Side-chain swaps in an antibody against a bacterial glycosyltransferase

The target was a bacterial family 2 glycosyltransferase, possibly a single domain of it. Its site combined helix, strand and loop. The binder was an antibody Fv, with heavy (HC) and light (LC) chains each numbered sequentially. Every structure and binding outcome here was computed, not measured.

Target: MQHLVSIIMPCYNSENYIEEAIKSVIGQTYENWELIIIDDCSNDNSISIVKKYCMQDKRILFYQNEKNIGTAKTRNKGVEFAKGQYIAFLDSDDIWYKEKLNKQVFF

Starting binder: VH: EVQLVESGGGLVQPGGSLRLSCAASGFNFDGWVMHWVRQAPGKGLEWVASIDPSLDYTSYADSVKGRFTISADTSKNTAYLQMNSLRAEDTAVYYCARHGNTAESGGYNYNYFAYWGQGTLVTVSS VL: DIQMTQSPSSLSASVGDRVTITCRASQSIGNYLAWYQQKPGKAPKLLIYSASTLASGVPSRFSGSRSGTDFTLTISSLQPEDFATYYCQQLNSDTLRATFGQGTKVEIK

Co-folded model of the target and the binder:
């Protein structure tokens, strides 16, 4: 039985990158995850891209900061929302290979 | 601090038109879903319309579809409700509302109204 | 659209009583149910979201629960300031369409 992994993704003006970052999480061979995307007041298409994926996959959660608070504080807010036994971090401009979570979660 | 202030209510004859405004402060309007909810005198709450500016998406209650238009001007941090072909049953206090899901919420859903304006009264009477 | 059937329409209770209000959704809405309190002449105030999560600043005597499509708001020990009308509400985030229950007026006995 797989433990839940909470993946924290801070987001700020990442319209050019965030779709591929999200797809790399969806493509994980480890399936028991939640992806928590916290938008730090983006004013580009980041928000619309994230909302599209939230409609398609219920494991993807989206929160919006009311004011820009910066990457570190945004990441910390994501940890407060996490429900998984394990916490992982993925920046909105990074991509994971498909076995990333399986190799990091052995039990 | 999030604040919502409605304006534009008043007395109007049946068949007339009125535009309500919801001025927002304390957050960046772009990216947040805004709602209008009304309450007829002595009656319950009725959802009227919603707008998601980030998706350019609107929705309307069947009772107002085709007569009301919700819109947003993100540069003015203001949502609007254009009400045409008004009827006596449109008489109500109109509230604007914004969803929560920030420091106090869990999940991605936009399905509750955390912040409400004070309301503006619309009276449709001959 | 999803219909929210709220009961009772009104109730009378004394200070200190346990009060229970129910709301039934016409189809599954998961945990996406909110409860509001409204006093005369005032805007509604959020009490509970996600079926059971207490909103900030709301007293702990308020609680929410879910069983399937049935949702319950409980006031464990009614206080004088709790005499108000209570509404449940859902919003379908895919369509951005919402419905409210009909309301429950809680009156002093």

Residues labelled HC or LC belong to the binder, and all others to the target. Initially, HC Asp52 paired with Lys51 and HC Arg98 with Glu66, while HC Tyr108 rested against Cys54 and Phe62. Each round was compared with the baseline, the best design so far.

Round 1 put arginine in place of HC Asp30, which grazed Asn43 and Ile47, and asparagine in place of LC Ser52, which had no stable contact. The variant was predicted to bind more strongly, and both swaps entered the baseline. HC Arg30 lay against Asn43, while LC Asn52 made no lasting contact. Replacing an acid near Asp44 may have helped, but neither swap was tested alone.

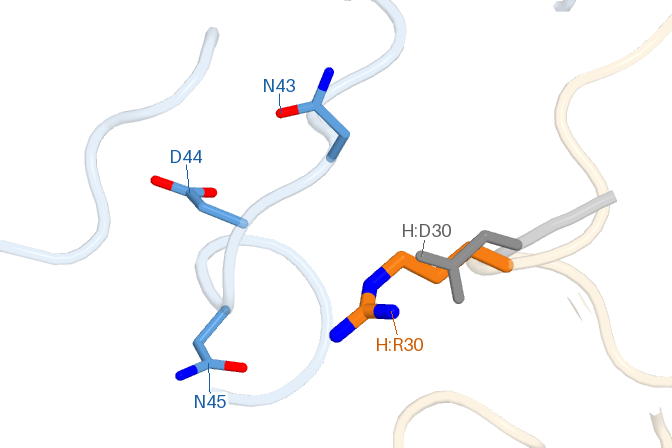
Arginine in place of HC Asp30 near Asn43, Asp44 and Asn45, with the old side chain gray, the new one orange and target residues blue. The close-ups each come from a single predicted structure, whose polar contacts are dashed; the description keeps to bonds found in a majority of the models.

Round 2 put glutamine in place of HC Pro53, which did not reliably touch the target. In the model, this variant engaged about as strongly as the baseline and was not kept. Glutamine also found no partner, which probably explained the tolerance.

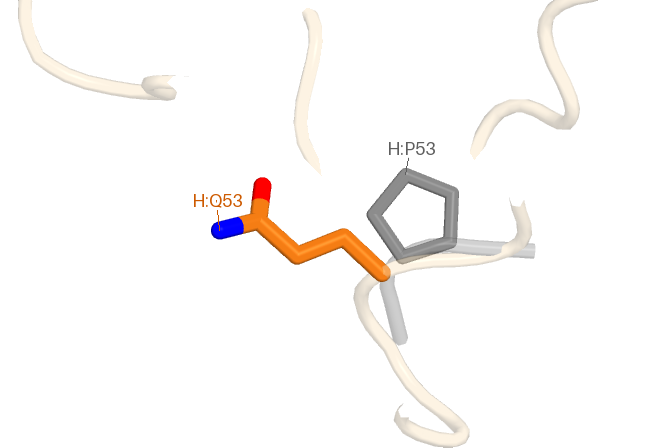
Glutamine in place of HC Pro53, with no target residue close enough to draw.

Round 3 put asparagine in place of HC Gly26, which brushed Glu66, and leucine in place of HC Gly31, whose backbone hydrogen-bonded to Lys51 and Gln64. Predicted binding worsened. HC Asn26 still brushed Glu66. HC Leu31 met Cys41 and Ile47 but lost the Lys51 bond, and HC Asn101 lost its bond to Tyr63. Leucine may have crowded the loop, though either swap could have been responsible.

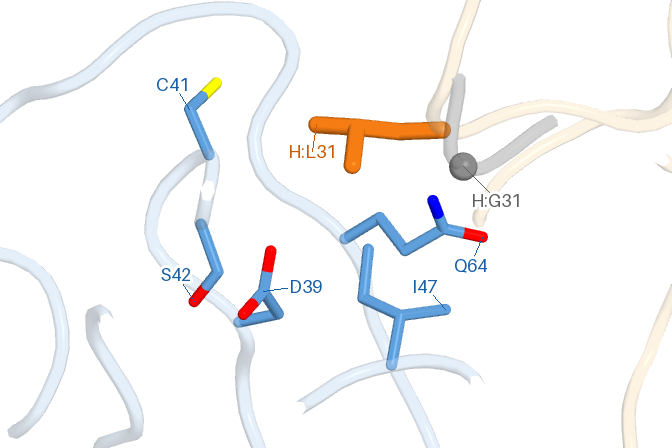
Leucine in place of HC Gly31, near Cys41, Ile47 and Gln64.

Round 4 put tryptophan in place of HC Asp52, the partner of Lys51, and arginine in place of HC Asn101, which bonded to Tyr63 and the Gln64 backbone. Engagement was expected to fade sharply. The binder could not be placed reliably, so its contacts were unknown. Exchanging two short polar anchors for bulky residues was a plausible cause.

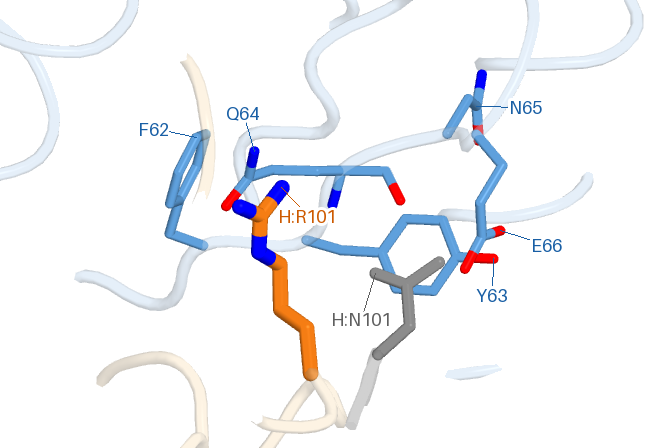
Arginine in place of HC Asn101, laid onto the earlier design's pose near Tyr63, Gln64 and Glu66.

Round 5 put valine in place of HC His99, which only skimmed Gln64. Computed binding went up greatly, and this variant became the baseline. Valine itself made no persistent contact. However, HC Asn28 and HC Arg30 gained bonds to the backbone of Ser42 and Asn43, respectively, and HC Gly107 paired backbone to backbone with Ile60. A few contacts lapsed, including that of HC Gly31 with Lys51. The smaller, branched side chain probably acted indirectly, letting the loops settle better.

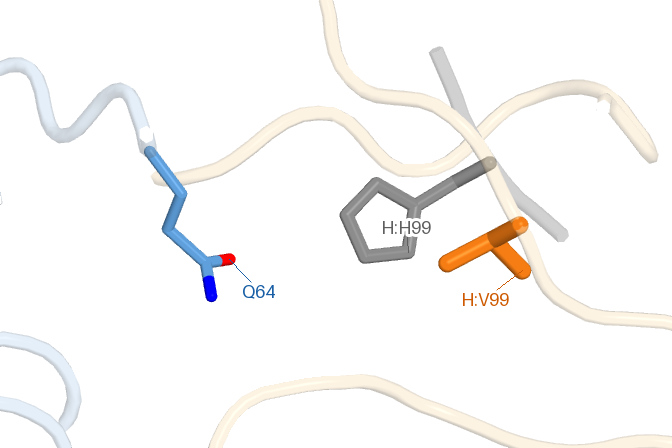
Valine in place of HC His99, near Gln64.

Round 6 put lysine in place of HC Tyr57, which had no regular partner, and aspartate in place of HC Glu104, whose backbone bonded to Lys83. The variant seemed, by prediction, to bind about as strongly, so the baseline stood. HC Lys57 remained unengaged and HC Asp104 kept the bond, which presumably did not depend on side-chain length.

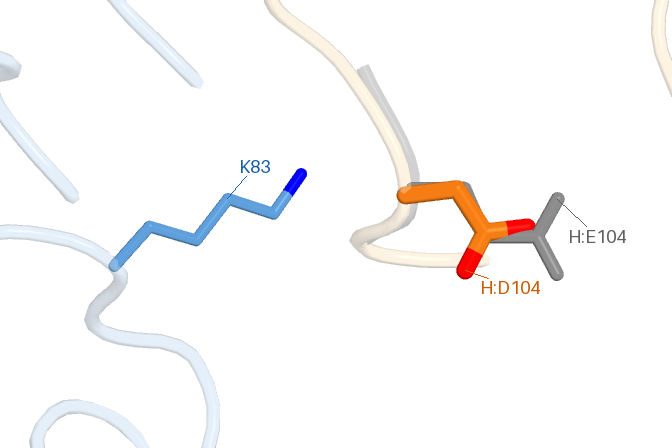
Aspartate in place of HC Glu104, near Lys83.

Round 7 put histidine in place of HC Asn28, which bonded to the Ser42 backbone, and glutamate in place of HC Tyr115, which grazed Glu66. The modelled variant engaged less strongly than the baseline. Histidine kept its bond and added contacts with Cys41, Asn43 and Glu66, while HC Glu115 made none that lasted. HC Gly107 lost its backbone pairing with Ile60 and Phe62. That loss, or a new acid near Glu66, may have outweighed the gains.

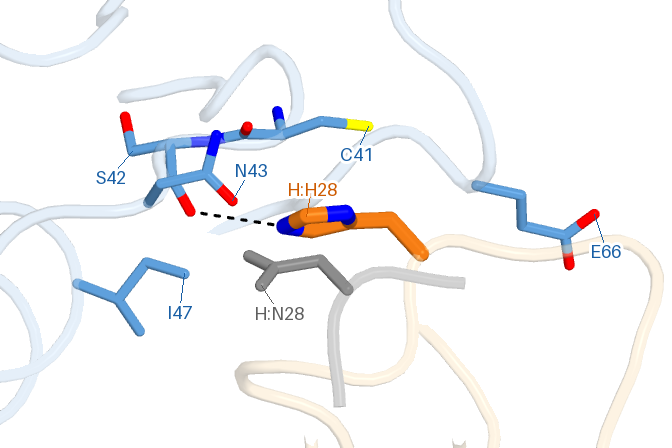
Histidine in place of HC Asn28, near Cys41, Ser42, Asn43 and Glu66.

Round 8 put tyrosine in place of HC Asn28, the partner of Ser42, and leucine in place of LC Asp94, which lightly touched Lys58. Predicted binding worsened greatly. Tyrosine spread over Cys41 through Asn43, and leucine brushed Met55, but HC Arg30 lost its Asn43 bond and HC Gly107 its Ile60 bond. Like histidine, the larger ring may have shifted the binder.

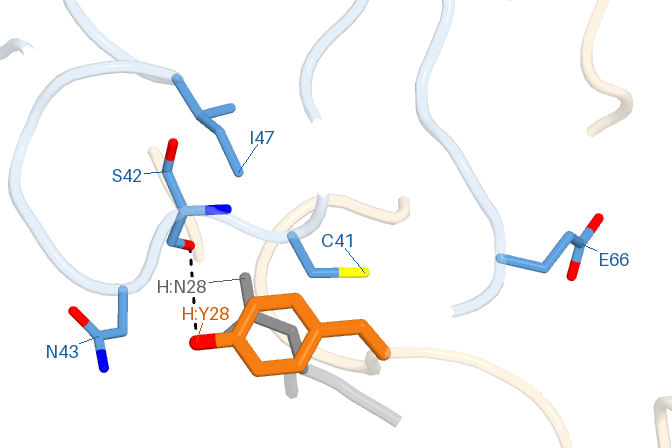
Tyrosine in place of HC Asn28, near Cys41, Ser42, Asn43 and Glu66.

Round 9 put glutamate in place of HC Asn101, which rested on Tyr63 and bonded to the Gln64 backbone. Engagement was expected to weaken markedly. Glutamate formed a salt bridge with Lys77 but gave up both earlier contacts and approached the like-charged Glu66. With arginine earlier part of a losing pair, this suggested that a short, neutral amide suited the position.

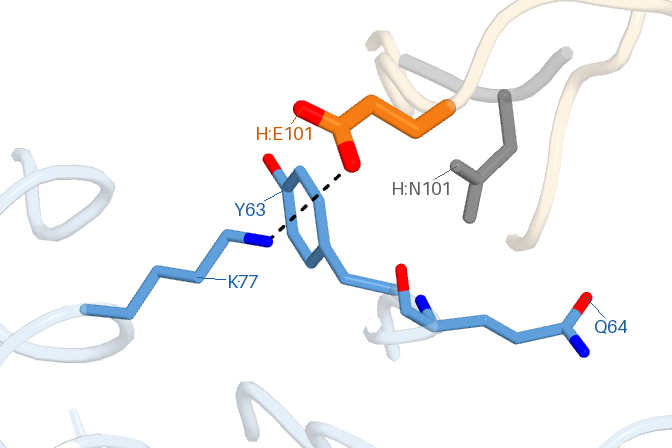
Glutamate in place of HC Asn101, near Tyr63, Gln64 and Lys77.

Round 10 put leucine in place of LC Asp94, the light contact with Lys58, this time alone. Computed binding went down. Leucine again only brushed Met55, so a weak attraction to the lysine may have been lost. The drop was smaller than in round 8, implying that HC Tyr28 had carried its own cost.

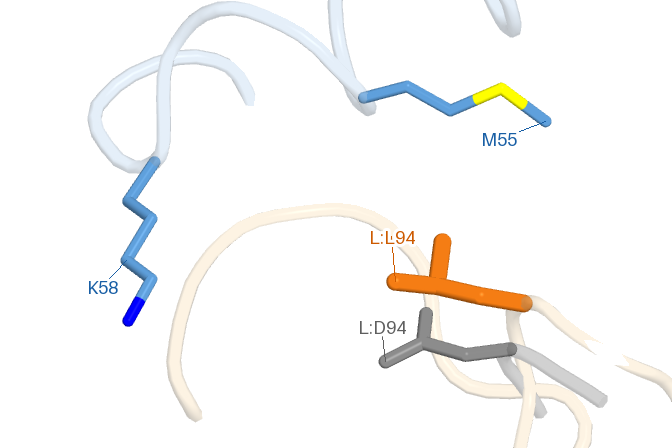
Leucine in place of LC Asp94, near Met55 and Lys58.

Round 11 put proline in place of HC Asp52, which formed the salt bridge with Lys51. The variant was predicted to bind far less strongly. As with tryptophan there, no trustworthy arrangement of the complex emerged. Both replacements removed the charge, pointing to the salt bridge as an anchor, although proline could also have distorted the backbone.

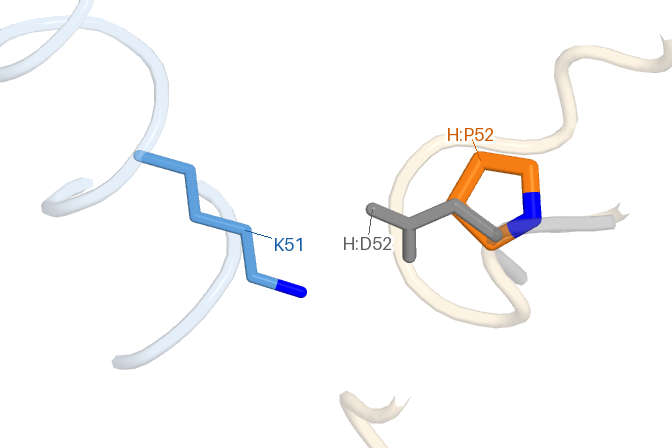
Proline in place of HC Asp52, near Lys51.

Round 12 put phenylalanine in place of HC Tyr115, which skimmed Glu66. In the model, it engaged about as strongly as the baseline and was not kept. Phenylalanine made the same faint contact, so the hydroxyl apparently contributed little.

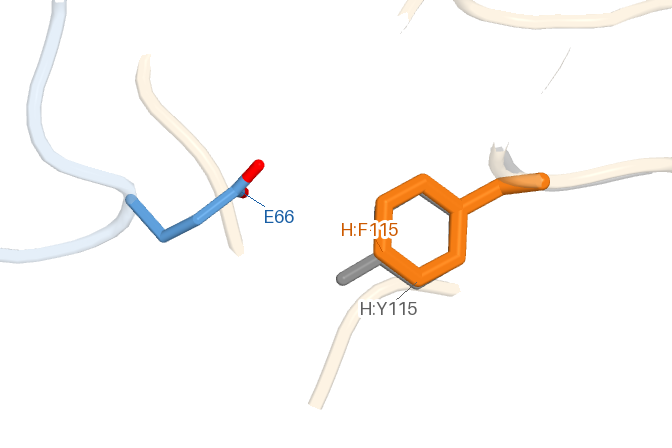
Phenylalanine in place of HC Tyr115, near Glu66.

Round 13 put aspartate in place of HC Gly31, whose backbone bonded to Gln64, and valine in place of HC Thr102, which grazed Phe62 and Tyr63. Predicted binding worsened considerably. Both positions kept those contacts, and aspartate also pressed against Ile47, but HC Gly107 lost its Phe62 bond. As in round 3, HC position 31 may have lacked room for a side chain, though neither round isolated it.

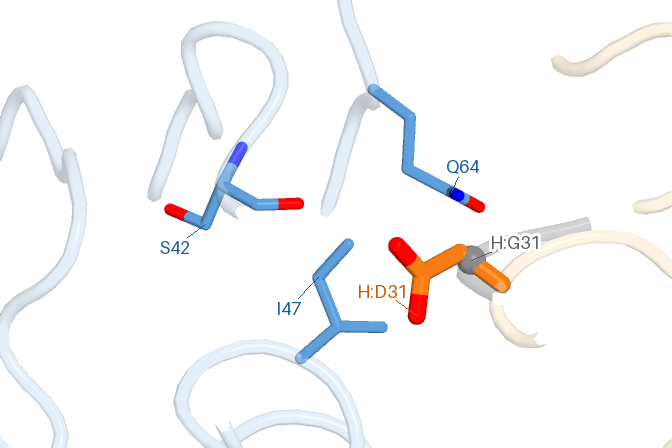
Aspartate in place of HC Gly31, near Ser42, Ile47 and Gln64.

Round 14 put glycine in place of HC Ala114, which had no steady partner, and tyrosine in place of LC Asp94, the neighbor of Lys58. Engagement was expected to fall steeply. Glycine stayed out of contact and tyrosine settled against Met55, while the HC Arg30 bond to Asn43 and the HC Gly107 bond to Ile60 disappeared. Losing the acid may again have mattered, and glycine may have loosened its loop.

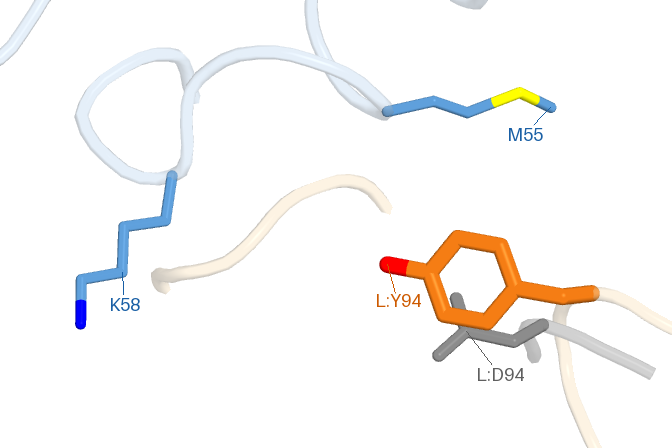
Tyrosine in place of LC Asp94, near Met55 and Lys58.

The best design was therefore that of round 5, carrying HC Arg30, HC Val99 and LC Asn52. It was predicted to bind far better than the starting antibody, with a confidently modelled interface.

Final binder: VH: EVQLVESGGGLVQPGGSLRLSCAASGFNFRGWVMHWVRQAPGKGLEWVASIDPSLDYTSYADSVKGRFTISADTSKNTAYLQMNSLRAEDTAVYYCARVGNTAESGGYNYNYFAYWGQGTLVTVSS VL: DIQMTQSPSSLSASVGDRVTITCRASQSIGNYLAWYQQKPGKAPKLLIYSANTLASGVPSRFSGSRSGTDFTLTISSLQPEDFATYYCQQLNSDTLRATFGQGTKVEIK

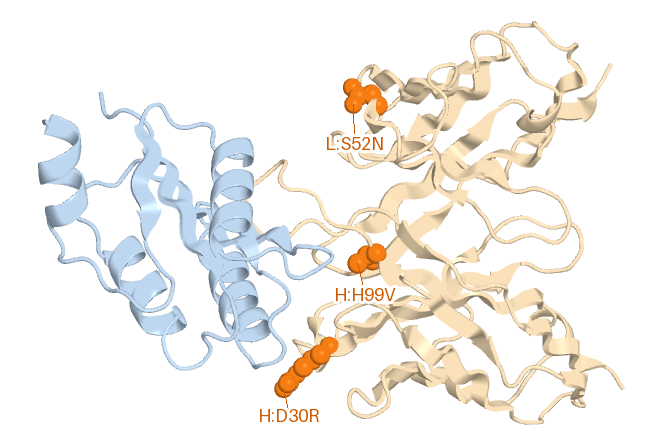
The final complex, with the target pale blue, the binder pale orange and side chains that differ from the start as orange spheres.

The predictions favored an acid at HC 52 for Lys51, a neutral amide at HC 101 for Tyr63 and Gln64, and valine over histidine at HC 99. They also favored keeping aspartate at LC 94 and, less certainly, asparagine at HC 28, arginine at HC 30 and glycine at HC 31. Untested but prominent in the modelled interface were HC Arg98 against Glu66, the aromatic HC Trp32, Tyr108 and Tyr110, and the backbone pairing of HC Gly107 with Ile60 and Phe62. The predictions argued against an acid at HC 101 and against bulkier residues at HC 28 or 31, whose extra contacts came with the loss of hydrogen bonds elsewhere.